Changing a nanobody against a cysteine-rich CPCC domain protein

Target, a cysteine-rich CPCC domain-containing protein from Streptosporangiaceae: MTSTATAIHCPDCQVEPGTPHELGCDVACCPVCGIQQLQCREHEFAEVFSIWTGRWPGEVECEREGWWCIWRPGEGGWVRCDPDHPEARHDLNRLLIAAGNRELVWSREHQQWVRL

Starting nanobody: EVQLLESGGGLVQPGGSLRLSCAASGRHVHPHSFAWFRQAPGKERELVSEIRYYGRIYYADSVKGRFTISRDNSKNTLYLQMNSLKPEDTAVYYCNADGLFFGSDLTYWGQGTLVTVSS

Predicted structure:
Amino acid sequence: MTSTATAIHCPDCQVEPGTPHELGCDVACCPVCGIQQLQCREHEFAEVFSIWTGRWPGEVECEREGWWCIWRPGEGGWVRCDPDHPEARHDLNRLLIAAGNRELVWSREHQQWVRL
Amino acid sequence: EVQLLESGGGLVQPGGSLRLSCAASGRHVHPHSFAWFRQAPGKERELVSEIRYYGRIYYADSVKGRFTISRDNSKNTLYLQMNSLKPEDTAVYYCNADGLFFGSDLTYWGQGTLVTVSS
């Protein structure tokens, strides 16, 4: 279960969950390839922006994969940790690496990074 | 890119107060989370407080009840109100923004602002 959509508006374009991001929103993903829409040069003509789900992009994937990190200064900064640690945060950098090495791939159907 | 600029540090007597600011600028200024870290001489950098995009706030035990983190989304500015300051709060305070999309960096740091608490 992911959380039921809440009244959390997109922190940039202010749309409600379930609504496409506005043009120029820095939170929006490219719906075709999953990278930040503002950085996607290959799909500039996409007529539909990705949907703001109420969740920061990548959080659902990190929860599904169990990818969490915590700040441990004696161990070089952010280190992997168990999800039940009260200070744990989603390990979005690990997701980025997994997407870059194609361990996960973008699903246009699900609008998520999924495991091959 | 996000650029972070801290201000508000200085010399203050024990029991005094300071308010730190961190102005975020650039096209990608809405991070997943903002945080304040600090590093005292000879010690490792530690997390002081964090505020996430939902508004959830964390405080280190050493500052609870004395420090208050807040943000002004309209100005993309993070604040740390520091009250009842103690000599052990002396440190360089760093602003941190984390959780950008897939790009070259997911985290940004400011250059730091020095807070000195001494008689």

The site combined acidic residues (Asp12, Asp26, Glu59), exposed tryptophans (Trp56, Trp71), Arg89 and a helical patch around Leu92 and Leu96. All structures and outcomes here were computed, not measured. Numbering is sequential along each chain, without antibody conventions. Changed residues are always the binder's, and the partners they touch are the target's.

1. We began in CDR1, with arginine in place of His30, which hydrogen-bonded to target Pro11, Asp12 and Asp26, and tyrosine in place of His32, which touched Trp56 and Glu59. For this variant, predicted affinity held steady. Arg30 formed a salt bridge with Asp12 and Tyr32 reached His90, but the Asp26 and Glu59 hydrogen bonds disappeared, perhaps cancelling the gains. Neither change was kept.

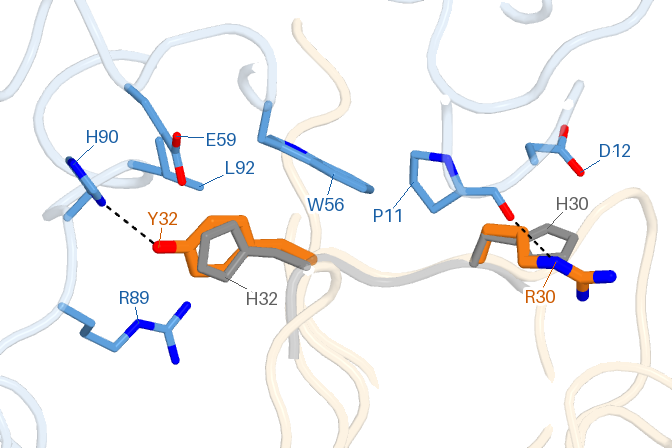
Arg30 and Tyr32 near target Asp12, Trp56 and His90, with old side chains gray, new ones orange and target residues blue. Throughout, dashed lines are the polar contacts of just the one model drawn; the text goes by what most predictions agree on, which may be fewer bonds.

2. Next came asparagine in place of Ser33 and glycine in place of Asp98, both polar partners of target Arg89. The effect on predicted binding was strongly negative. No reliable pose emerged, possibly because glycine left Arg89 without a side chain to lean on.

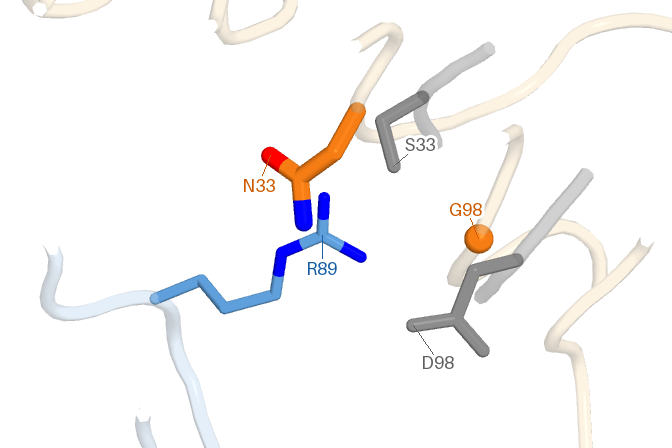
Asn33 and Gly98 with target Arg89.

3. Step 1's changes returned, with aspartate in place of Thr107, which had no steady partner. Compared with the starting design, this produced tighter predicted binding and became the working design. Arg30 again paired with target Asp12, and Tyr32 with His90. Asp107 made the difference from step 1, yet it only grazed Trp78, so its contacts did not explain the gain.

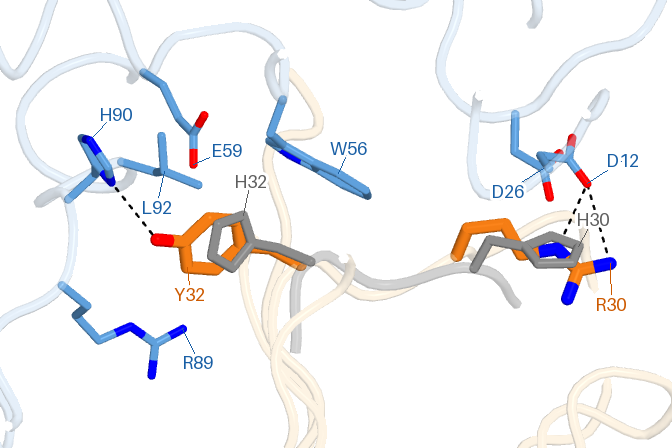
Arg30 and Tyr32 near target Asp12, Asp26, Trp56 and His90.

4. We tried serine in place of Arg30, the partner of target Asp12; aspartate in place of Tyr32, which lay against Trp56 and Glu59; and glutamate in place of Gly103, which brushed Leu96. Predicted affinity declined sharply. The complex could not be modelled reliably; an acid beside Glu59 may have been repelled.

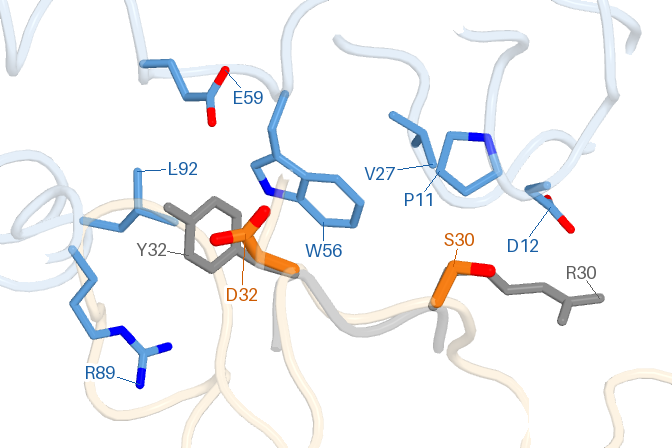
Ser30 and Asp32, overlaid on the earlier pose, near target Asp12, Trp56 and Glu59.

5. We put tryptophan in place of Tyr32, which also hydrogen-bonded to target His90, and proline in place of Leu106, which rested on Asn93 and Leu96. The computed effect was strongly negative, leaving no trustworthy pose. Either a bulkier ring or a constrained CDR3 backbone could have been responsible.

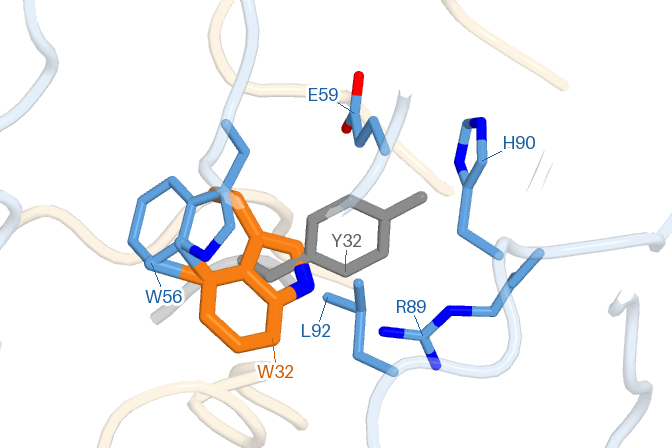
Trp32 near target Trp56, Glu59 and His90.

6. This step had threonine in place of Tyr32, over target Trp56; aspartate in place of Ser33, which grazed Arg89; and glutamine in place of Gly103, near Leu96. Together they produced much looser predicted binding. The pose became uncertain, plausibly through loss of the aromatic ring.

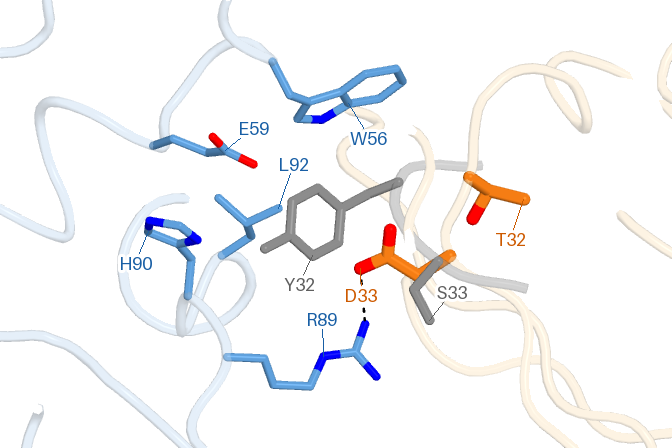
Thr32 and Asp33 near target Trp56 and Arg89.

7. We tried glutamate in place of Arg52, which hydrogen-bonded to the backbone of target Glu87 and Ala88, and valine in place of Leu100, which touched Leu92. Predicted affinity declined. Val100 kept Leu92 and gained a backbone bond to Trp56, but Glu52 only skimmed Arg89. Glutamate cannot donate arginine's hydrogen bonds, a likely cost.

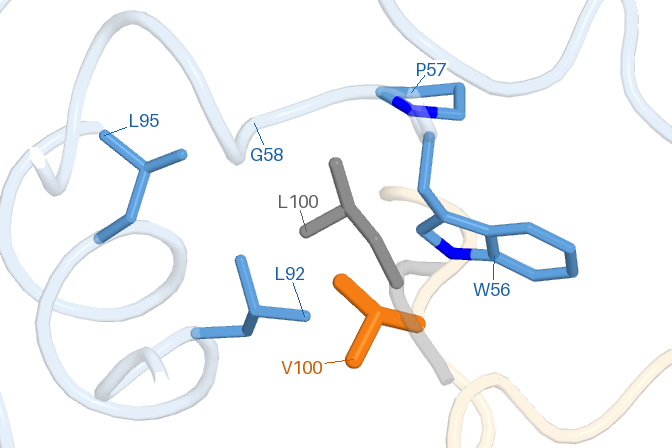
Val100 near target Trp56, Pro57 and Leu92.

8. Then came tryptophan in place of Asp98, salt-bridged to target Arg89, and tyrosine in place of Asp105, which had no lasting contact. The predicted effect was positive, and both entered the working design. Trp98 lay against Arg89, Tyr105 covered Leu92 and Asn93, and binder Tyr32 shifted toward Asp12. Aromatic packing apparently outweighed the salt bridge, though the two contributions could not be separated.

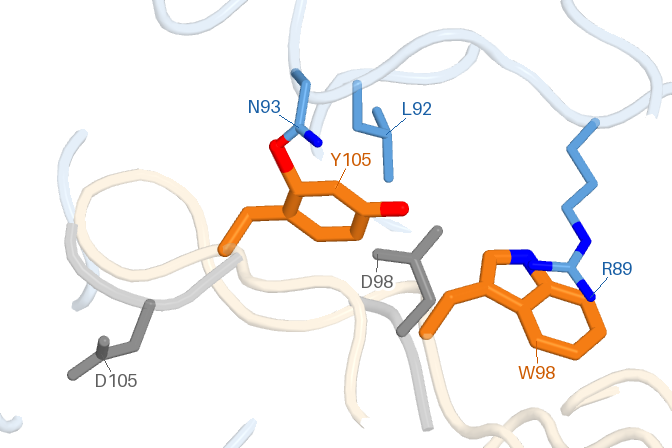
Trp98 and Tyr105 with target Arg89, Leu92 and Asn93.

9. We put leucine in place of His28, backbone-bonded to target Gln36; arginine in place of Tyr53, nestled among Pro11, Trp52, Trp56 and Glu59; and phenylalanine in place of Gly99, which brushed Trp56 and Leu92. Against the working design, these produced far looser predicted binding and no dependable pose. Losing the well-surrounded tyrosine was one plausible cause.

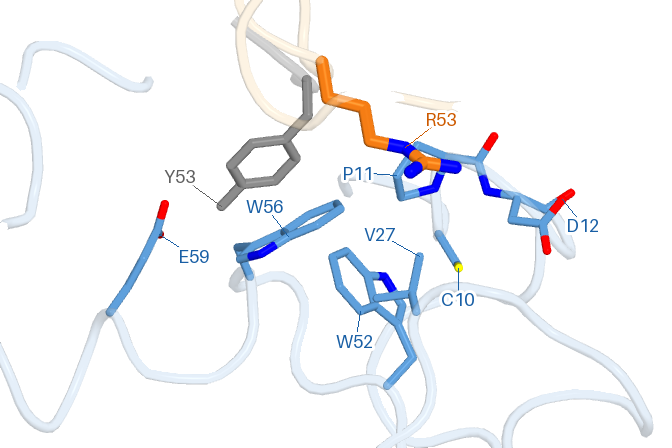
Arg53, overlaid on the earlier pose, near target Trp52, Trp56 and Glu59.

10. Next were aspartate in place of Gly99, beside target Trp56, and tyrosine in place of Phe101, which touched Asp26, Val27, Gln36 and Trp56. Modelled affinity fell steeply, with no settled pose. Position 99 may have lacked room for a side chain.

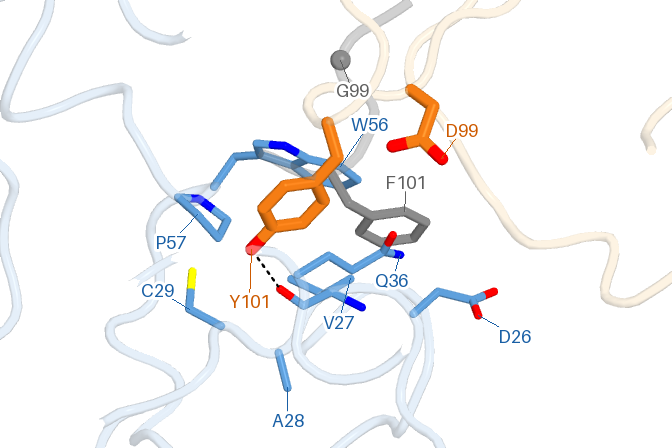
Asp99 and Tyr101 near target Val27, Gln36 and Trp56.

11. We tried histidine in place of Arg52, alanine in place of Ser104 and glutamate in place of Asp107; the originals hydrogen-bonded to target Ala88, Gln39 and Trp78, respectively. The predicted effect was strongly negative. No convincing pose remained, perhaps because three hydrogen bonds were disturbed at once.

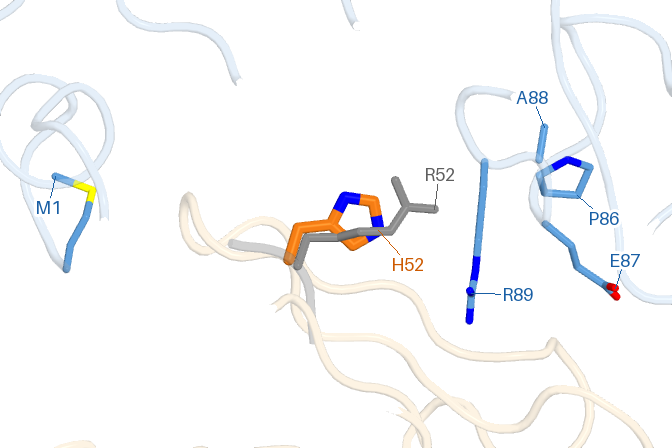
His52 near target Glu87, Ala88 and Arg89.

12. This step had valine in place of Tyr53 and arginine in place of Phe101, both against target Trp56, with lysine in place of Phe102, which touched Ile35, Leu95, Leu96 and Trp113. They produced much looser computed binding and no reliable pose. Charges probably suited this greasy surface poorly.

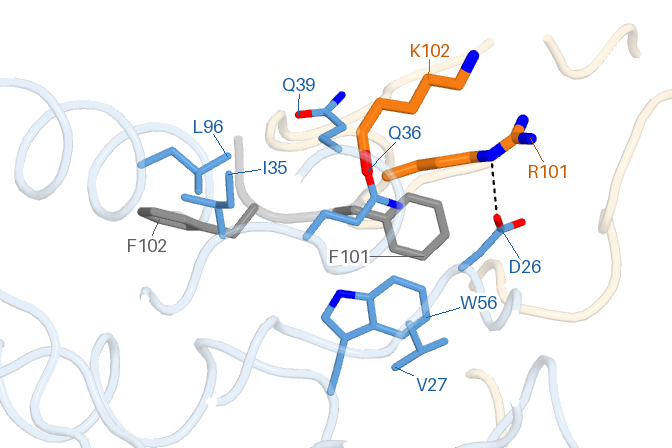
Arg101 and Lys102 near target Val27, Ile35, Trp56 and Leu96.

13. We put alanine in place of Tyr54, which rested on target Ile8, and leucine in place of Gly99, near Trp56 and Leu92. Predicted affinity dropped sharply, and the pose was uncertain. Phenylalanine, aspartate and leucine at 99 had now fared alike, suggesting a need for glycine, although none came alone.

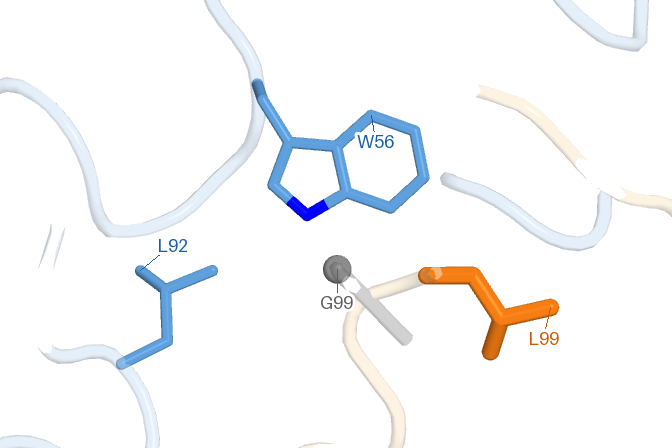
Leu99 near target Trp56 and Leu92.

14. We tried threonine in place of Tyr32, then hydrogen-bonded to target Asp12 and Asp26; leucine in place of Phe101, against Val27 and Trp56; and alanine in place of Gly103, near Leu96. The modelled effect was strongly negative. The binder shifted: Leu101 touched Val27 and Pro57, while Thr32 reached Trp56 and Leu92 without hydrogen bonds. Threonine was probably too short to stand in for tyrosine.

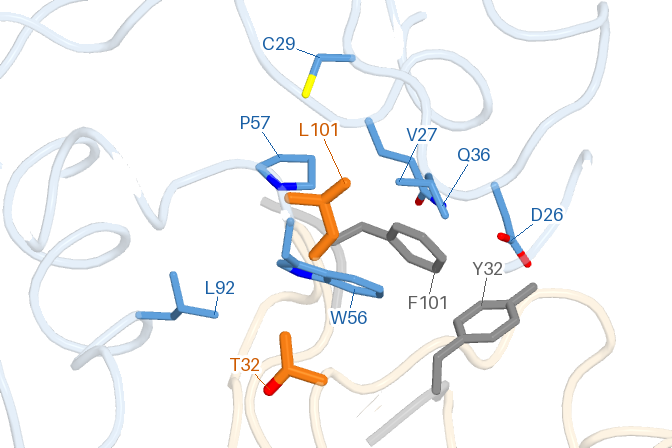
Thr32 and Leu101 near target Val27, Trp56, Pro57 and Leu92.

15. Next came valine in place of Tyr53 and methionine in place of Leu100, both hydrogen-bonded to target Trp56. The pair produced far looser predicted binding, without a credible pose. Valine offered neither a ring nor a hydroxyl, which may have mattered.

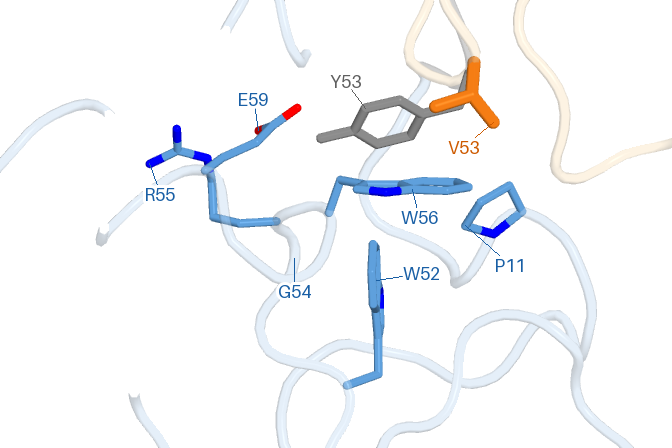
Val53 near target Trp52, Trp56 and Glu59.

16. We put valine in place of Ser33, now without a steady partner, and asparagine in place of Gly103, which brushed target Leu96. Predicted affinity improved greatly, and this became the working design. Val33 packed against Arg89, Asn103 still only brushed Leu96, and binder Tyr32 returned to Glu59 and His90. Nonpolar contact with arginine's long side chain may have helped, but neither change was isolated.

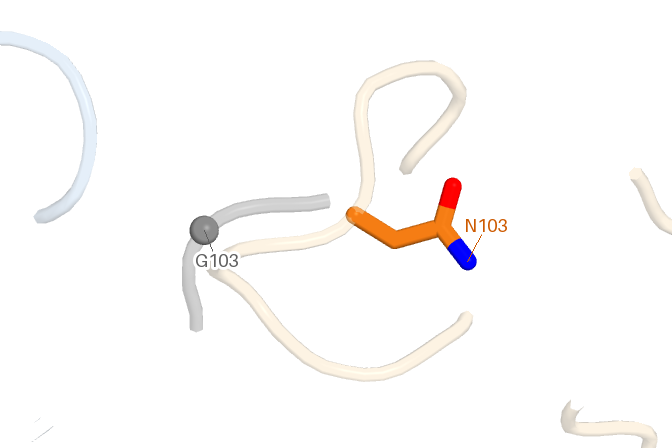
Asn103, with the old binder overlaid on the new pose and no target residue close enough to draw.

17. Then came arginine in place of Pro31, which grazed target Trp56, and threonine in place of Tyr53, bonded to Trp56 and Glu59. The predicted effect was strongly negative, with no dependable pose. Every replacement of Tyr53 had gone this way, suggesting it was an anchor, though other changes always accompanied it.

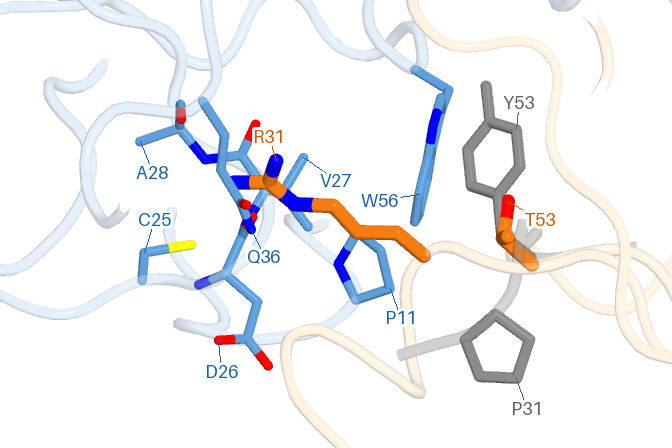
Arg31 and Thr53, overlaid on the earlier pose, near target Pro11, Val27 and Trp56.

18. We tried methionine in place of His28, which touched target Gln36 and Leu38; threonine in place of Arg30, paired with Asp12; and leucine in place of Phe101, now against Pro57, Leu92, Leu95, Leu96 and Trp113. These produced roughly equivalent predicted binding and were not kept. Met28 and Leu101 held no steady contacts, while Thr30 hydrogen-bonded to Asp26 and touched Pro11, Val27 and Trp56, perhaps compensating.

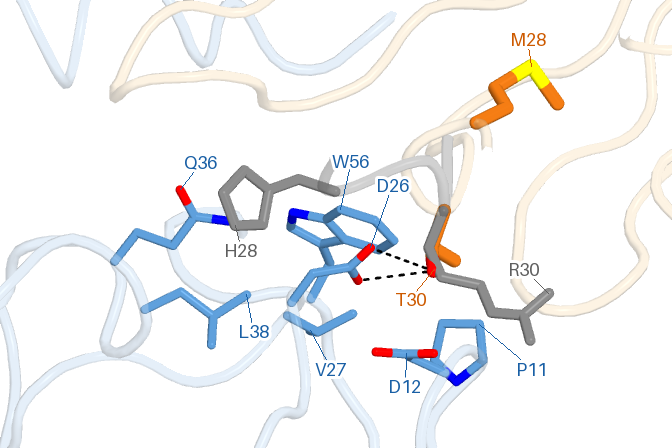
Met28 and Thr30 near target Pro11, Asp26, Gln36 and Trp56.

The best design came from step 16, carrying Arg30, Tyr32, Val33, Trp98, Asn103, Tyr105 and Asp107. Its interface was modelled with confidence, and its predicted binding far exceeded the starting nanobody's.

Final sequence: EVQLLESGGGLVQPGGSLRLSCAASGRHVRPYVFAWFRQAPGKERELVSEIRYYGRIYYADSVKGRFTISRDNSKNTLYLQMNSLKPEDTAVYYCNAWGLFFNSYLDYWGQGTLVTVSS

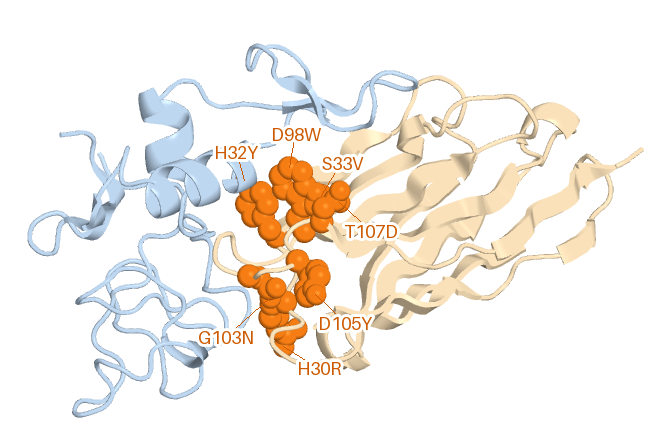
The final complex, target pale blue and binder pale orange, with side chains that differ from the start as orange spheres.

What did this target want? The predictions favored tyrosines at binder positions 32 and 53, packing against target Trp56 and hydrogen-bonding to Glu59. Around target Arg89, they favored nonpolar packing from binder Val33 and Trp98, alongside Glu50's salt bridge and Arg52's bond to the neighboring backbone. Binder Phe102 and Leu106 covered the helical patch, framework Phe37 and Trp109 met target Trp71, and binder Asp107 hydrogen-bonded to target Trp78. Binder positions 28, 30 and 101 appeared more forgiving.

With the caution that changes came in groups, the predictions argued against small residues at binder position 32, replacing Tyr53 or Arg52, adding a side chain at 99, and putting charges at 101 and 102.